User: What surface does this 78-residue minibinder cover on its target, a bacterial DUF4142 domain-containing protein?

Target: MKTLTLAAAIAVGFVAQSASAADKMNDLEIAHTAYTAGQLDIRYAHLALAVSDNAEVRAFAETMIRDHTAVNAAAGDLITKLNVTPQDNDLSRTLVKGAADKRAELISLSGKAFDCAYAQNELGYHQVVNKTVEGVFIPAVTVEPLKDLLSDALVTFKVHEGHAEQMVNGLQCG

Starting binder: GFEGFPPEVQEILREAKAEREAFKANLDGQNDPEFEEEFVKAAQRKLKSQMRDWFKENGIEISEEELQAYHDRGWALI

Folding the sequences together gives this model.
Amino acid sequence: MKTLTLAAAIAVGFVAQSASAADKMNDLEIAHTAYTAGQLDIRYAHLALAVSDNAEVRAFAETMIRDHTAVNAAAGDLITKLNVTPQDNDLSRTLVKGAADKRAELISLSGKAFDCAYAQNELGYHQVVNKTVEGVFIPAVTVEPLKDLLSDALVTFKVHEGHAEQMVNGLQCG
Amino acid sequence: GFEGFPPEVQEILREAKAEREAFKANLDGQNDPEFEEEFVKAAQRKLKSQMRDWFKENGIEISEEELQAYHDRGWALI
């Protein structure tokens, strides 16, 4: 119940704010927020490797580090090629604060309680981020290479969402 | 290195070191001391727990103070 309640609160708040904020975001703000979301997921995964002994959780975390690092590296290369600077914004800062709060919760847990909280967060996080990228960011972006990057990344992120759901189910978190 | 520790503990130490090195590589170009502290606390807690389990599995009683010292020796090598 506590883990489900926290995951639901994060998902609801992020979706509502992202829909309102993204209508006014330019390409540099969208790029910054997408990069930030990936970096925060990499940080969750490092924490999971520091805490978890569960083989499925550890394999999932390793996949998150590998795939999000590759996507963020591609984003960095594009930004460098375009000679622009991603722009910090209210949505990025909201993600950072929410992730700091979630990590503070996670570091107090161990064993199955940690594994379940991490897995449920990963599922809810990907569900919200994927809906935002697909429904808000991709339609709003005007720079074609950035739109292509987000579209390609979304394919990978939907696979992650499916794996997160399988992980939650396999852990029998309730 | 880790030669002063039992083989099973050496493997635990090698894994913890690899994880810390991967974490540090991810932070390259970023200065986030709060997240670094969070990672270190979690990693140290896991390492100490794994060492405690090793003593238990081998029938060796150890006080909390002795376990902390053992942990600190290992962590210093990571």

Expert: A mostly helical patch, where the target's His46, Leu47, Leu49, Ala50 and Ile107 offer packing surface among the charged Arg43, Arg58 and Arg103. All structures and binding effects here are computed predictions, not measurements. Each trial mutates the best design so far, and only improvements carry forward.

User: What's the verdict on A43E?

Expert: Unfavourable, with weaker predicted binding. Binder Ala43, in helix 3, grazes target Ala50, and the variant has no reliable placement. A larger, charged side chain probably fits poorly there.

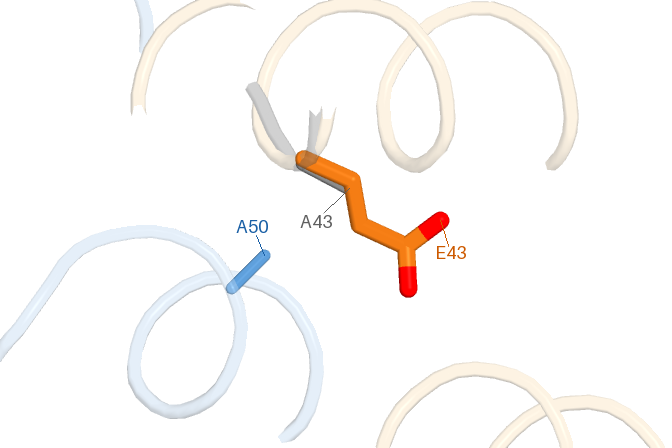
A43E beside target Ala50, with the old side chain gray, the new orange and target residues blue. Dashes in these pictures mark polar contacts in a single prediction; some don't hold up in repeat predictions, and the text doesn't count them.

User: Does E38D lose or gain affinity?

Expert: Neither, by prediction. In helix 3, aspartate keeps glutamate's salt bridge to target Arg103 and contact with Ile107, so the shorter reach seems sufficient. Glu38 stays.

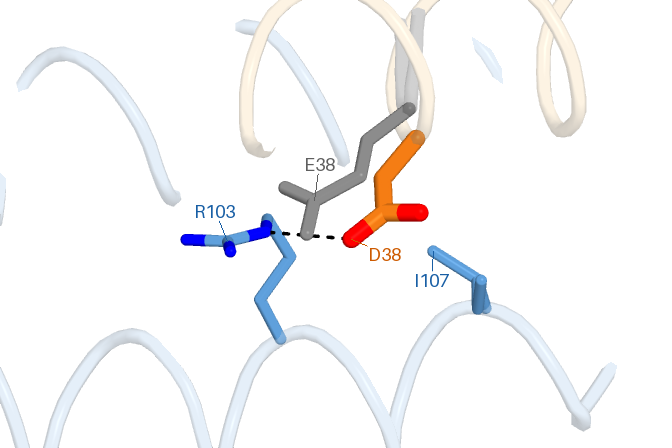
E38D with target Arg103 and Ile107.

User: Would E19Y strengthen the binder's grip?

Expert: No, it weakens the modelled grip. Glu19, in helix 1, rests against target Leu49 and pairs with Arg58. Tyrosine adds bulk and removes the charge, perhaps explaining why the binder's position becomes uncertain.

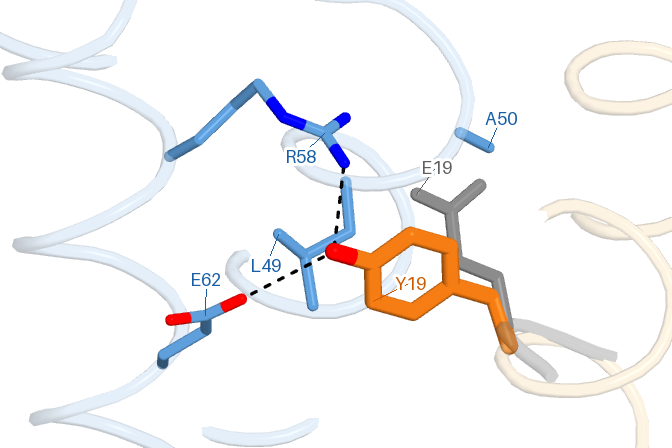
E19Y with target Leu49, Ala50, Arg58 and Glu62.

User: If D32W were the only difference, would binding remain the same?

Expert: No, it is predicted to decrease. Asp32, in a binder loop, forms a salt bridge with target Arg43. Tryptophan cannot, and no convincing complex emerges.

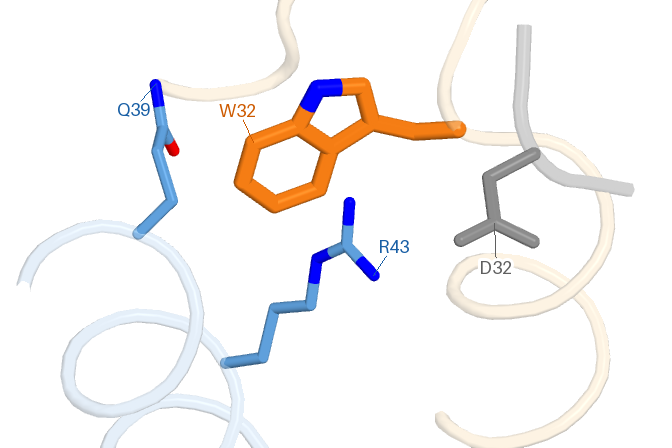
D32W with target Gln39 and Arg43.

User: If we introduce D32N, should we expect improvement?

Expert: No, expect a decline. Asparagine nearly matches aspartate's shape, yet the docking is again uncertain. That suggests this design needs the charge facing target Arg43.

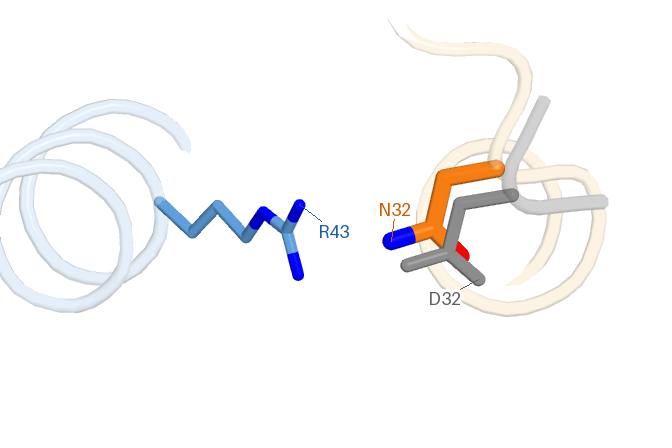
D32N with target Arg43.

User: What's the verdict on A22Y, Q30Y and K46Y together?

Expert: Unfavourable: computed binding weakens. Beforehand, binder Ala22 brushes target His46, and binder Gln30, in helix 2, hydrogen-bonds to target Arg43. Binder Lys46, in helix 3, hydrogen-bonds to the target backbone at Leu49 and Ser52 and pairs with Asp53. The variant cannot be placed reliably, and no single tyrosine can be blamed.

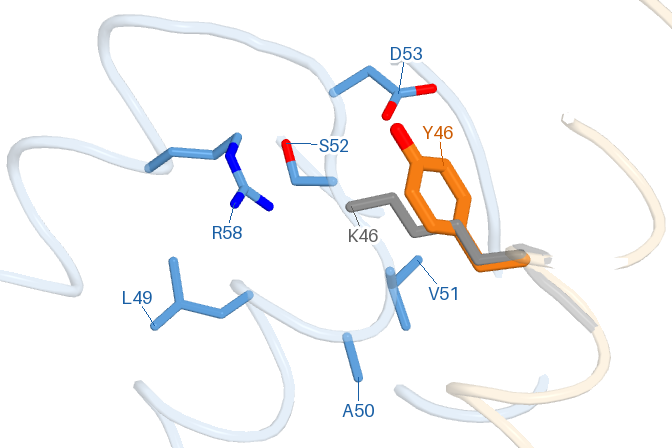
K46Y overlaid on the earlier design's pose, near target Leu49, Ser52 and Asp53.

User: Does E15Q lose or gain affinity?

Expert: It gains predicted affinity and is kept. In helix 1, Glu15's salt bridge with target Arg58 gives way to a glancing contact, while binder Arg45 loses a hydrogen bond to target Leu109. These contacts don't explain the gain.

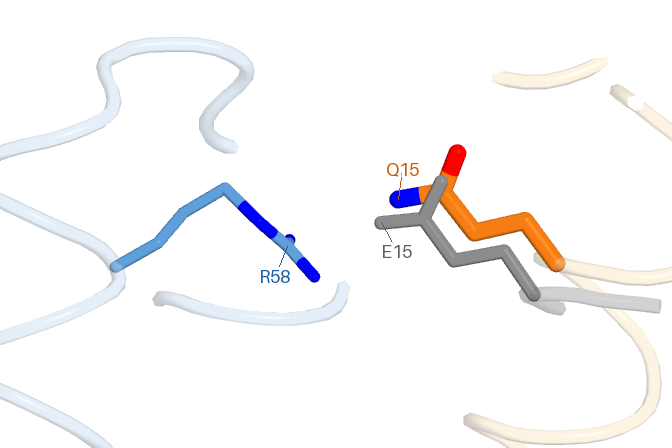
E15Q with target Arg58.

User: With Gln15 in place, would D32N strengthen the grip?

Expert: No, the predicted grip is far weaker. Neutralising Asp32 again removes its salt bridge to target Arg43 and leaves no dependable pose.

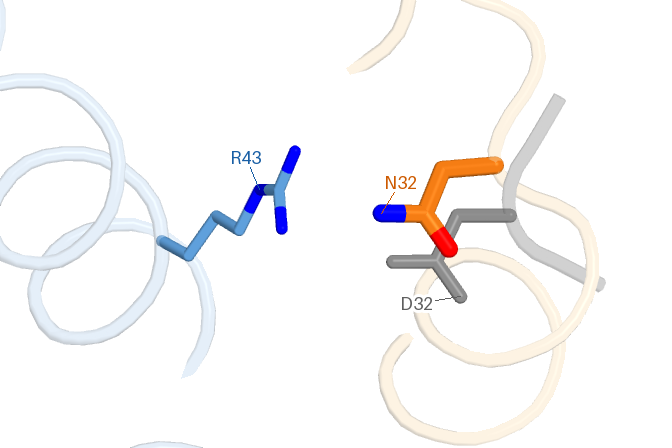
D32N in the Gln15 design, with target Arg43.

User: If D32E, E38F and K46F were the only differences, would binding hold steady?

Expert: No, it is expected to fall sharply. The acid facing target Arg43 lengthens, while phenylalanines replace the charged partners of target Arg103 and Asp53. The binding arrangement is unresolved, and the three effects can't be separated.

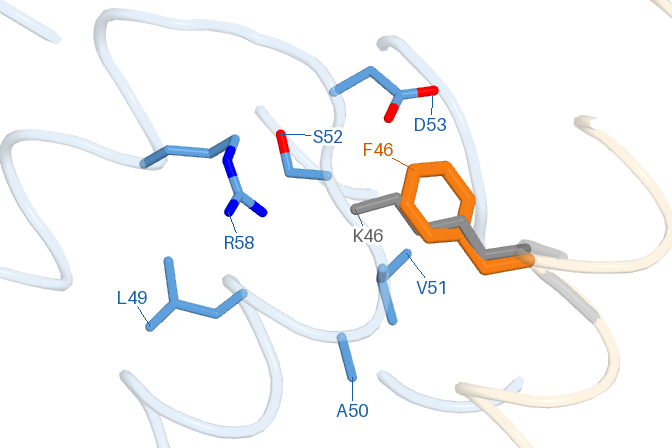
K46F overlaid on the earlier design's pose, near target Val51, Ser52 and Asp53.

User: Should we expect E19D to improve the binder?

Expert: Yes, expect a large improvement, making this the best design so far. Asp19 keeps the salt bridge to target Arg58 and restores packing against Leu49. Binder Gln15 settles against target Arg58, and binder Lys46 gains contact with target Ala50 but loses its Asp53 pairing. The shorter acid may let the helix sit closer.

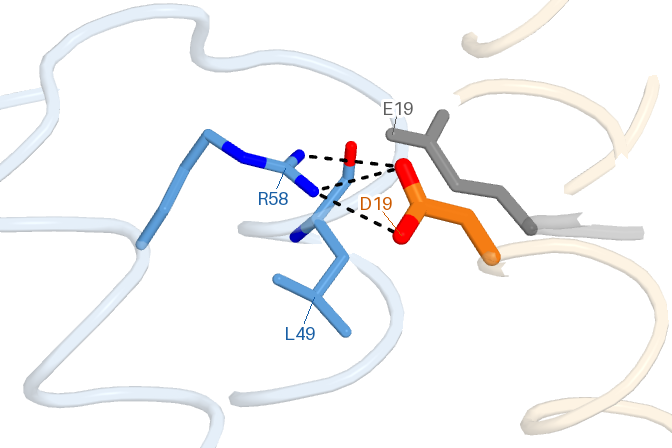
E19D with target Leu49 and Arg58.

User: What's the verdict on N26L?

Expert: Neutral, with predicted binding essentially unchanged. In this binder loop, leucine preserves packing against target Ile42 and His46 but gives up hydrogen bonds to His46 and Thr69. Nonpolar contact may offset that loss. Asn26 stays.

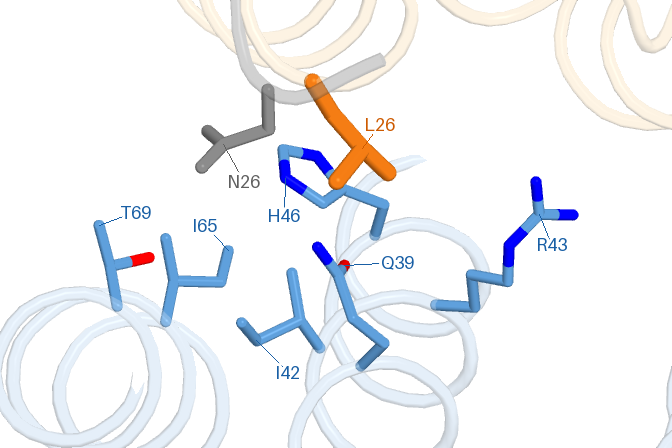
N26L with target Ile42, His46 and Thr69.

User: Does combining Q30W, R45I and K46V lose or gain affinity?

Expert: It loses a great deal of predicted affinity. The original side chains hydrogen-bond to target Arg43 and to the backbone of Ile107, Leu49 and Ser52. Isoleucine and valine side chains cannot make such bonds, which may contribute to the uncertain docking, though no mutation is isolated.

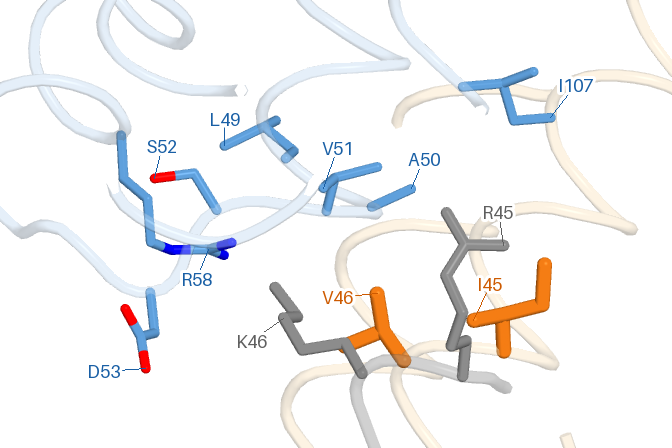
K46V and R45I with target Leu49, Ser52 and Ile107.

User: Would D19G tighten the grip?

Expert: No, the modelled grip weakens greatly. Glycine loses aspartate's contacts with target Leu49 and Arg58, and binder Gln15 and Asn26 lose contacts too, although Lys46 regains target Asp53. Glycine's flexibility may also loosen helix 1.

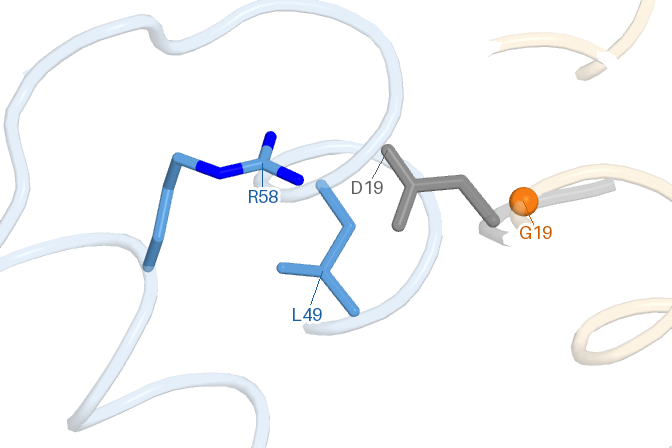
D19G with target Leu49 and Arg58.

User: With A22L as the only difference, would binding remain the same?

Expert: No, it is predicted to increase, so Leu22 is kept. From helix 1, alanine skims only target His46, whereas leucine also lightly reaches Leu49 and Ile65. Covering more nonpolar surface plausibly outweighs binder Asn26 losing contact with target Ile42.

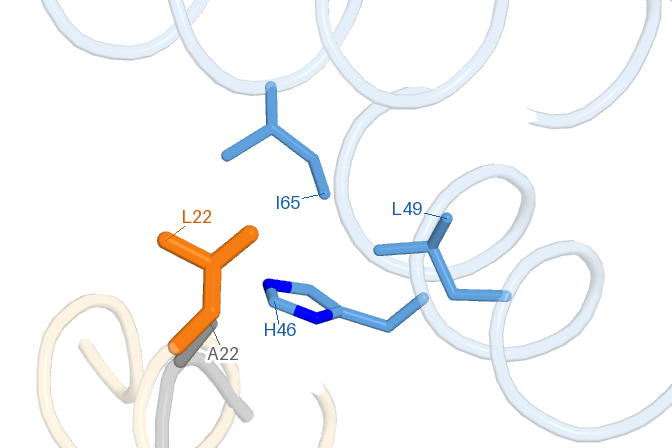
A22L with target His46, Leu49 and Ile65.

User: If we introduce N26S, V40L and K41Y, should the binder improve?

Expert: Yes, improvement is expected, and all three carry forward. Ser26 still lies against target His46 and adds a hydrogen bond to it. In helix 3, Tyr41 reaches target Ile107, where lysine has no lasting contact, while neither residue at position 40 engages the target. Binder Phe35 also gains target His46. The credit can't be divided.

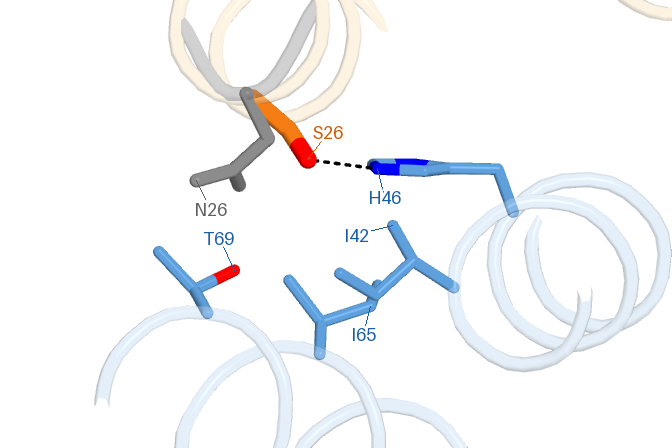
N26S with target Ile42, His46, Ile65 and Thr69.

User: What's the verdict on D32N, E38M and L40V?

Expert: Favourable: predicted binding improves, and the set is kept. Met38 trades the salt bridge with target Arg103 for packing and retains Ile107, while binder position 40 stays off the interface. Asn32 only grazes target Arg43, and binder Ser26 and Gln30 lose hydrogen bonds. However, binder Asp28 now pairs with that arginine, which may explain why losing Asp32's charge is tolerated here. None of the three can be credited alone.

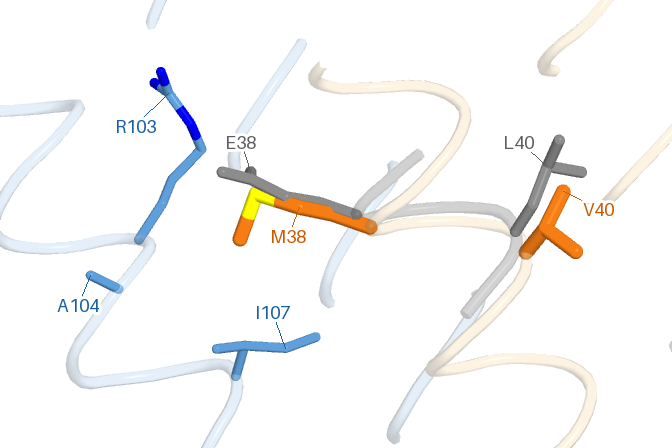
E38M and L40V with target Arg103, Ala104 and Ile107.

User: Does the reversal Q15E lose or gain affinity?

Expert: Neither, as modelled. Glutamate keeps the contact with target Arg58 and adds a salt bridge without evident benefit, so glutamine's earlier advantage seems to depend on context. Gln15 stays.

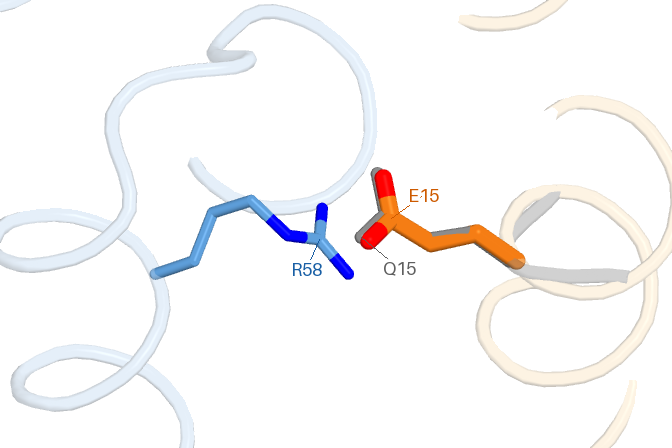
Q15E with target Arg58.

User: Would F35R strengthen the grip?

Expert: No, it weakens the predicted grip. Phe35, in helix 3, nestles among target Arg43, His46, Leu47 and Arg103. Arginine retains only Arg43, bringing positive charges together, and binder Asp28 loses its salt bridge there. Lost packing and repulsion probably both contribute.

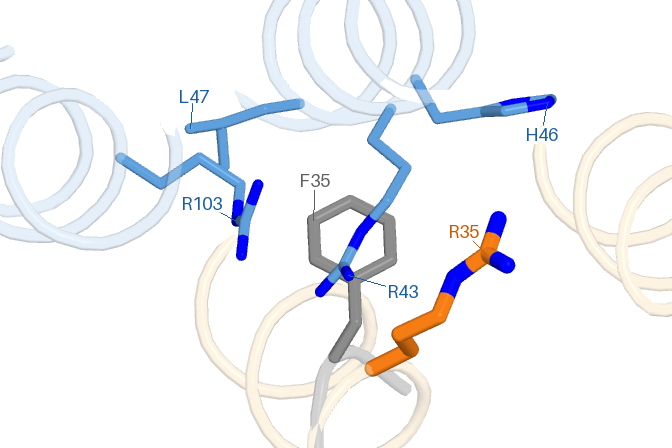
F35R with target Arg43, His46, Leu47 and Arg103.

User: Which design is best overall?

Expert: The one carrying E15Q, E19D, A22L, N26S, D32N, E38M and K41Y. It is predicted to bind far better than the start, with a confidently modelled interface.

Final binder: GFEGFPPEVQEILRQAKADRELFKASLDGQNNPEFEEMFVYAAQRKLKSQMRDWFKENGIEISEEELQAYHDRGWALI

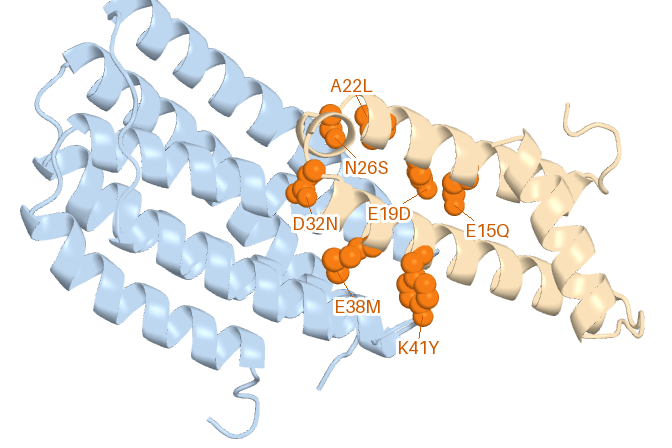
The final complex, with the target pale blue, the binder pale orange and side chains that differ from the start as orange spheres.

User: What does this target want from a binder?

Expert: The predictions favour a nonpolar centre, with binder Leu22, Phe23, Phe35 and Phe39 around target His46. Beside it they favour acids facing two arginines: a short Asp19 for target Arg58, and Asp32 or Asp28 for target Arg43. Not every salt bridge helps, since neutral glutamine does at least as well at binder position 15.

Binder Met38 and Tyr41 cover target Ile107, small Ser26 meets target His46, and the long Arg45 and Lys46 side chains hydrogen-bond to the target backbone, though support for these comes only from combined mutations.

The predictions argue against glutamate at binder position 43, arginine at 35, glycine or tyrosine at 19, and leaving target Arg43 without an acidic partner.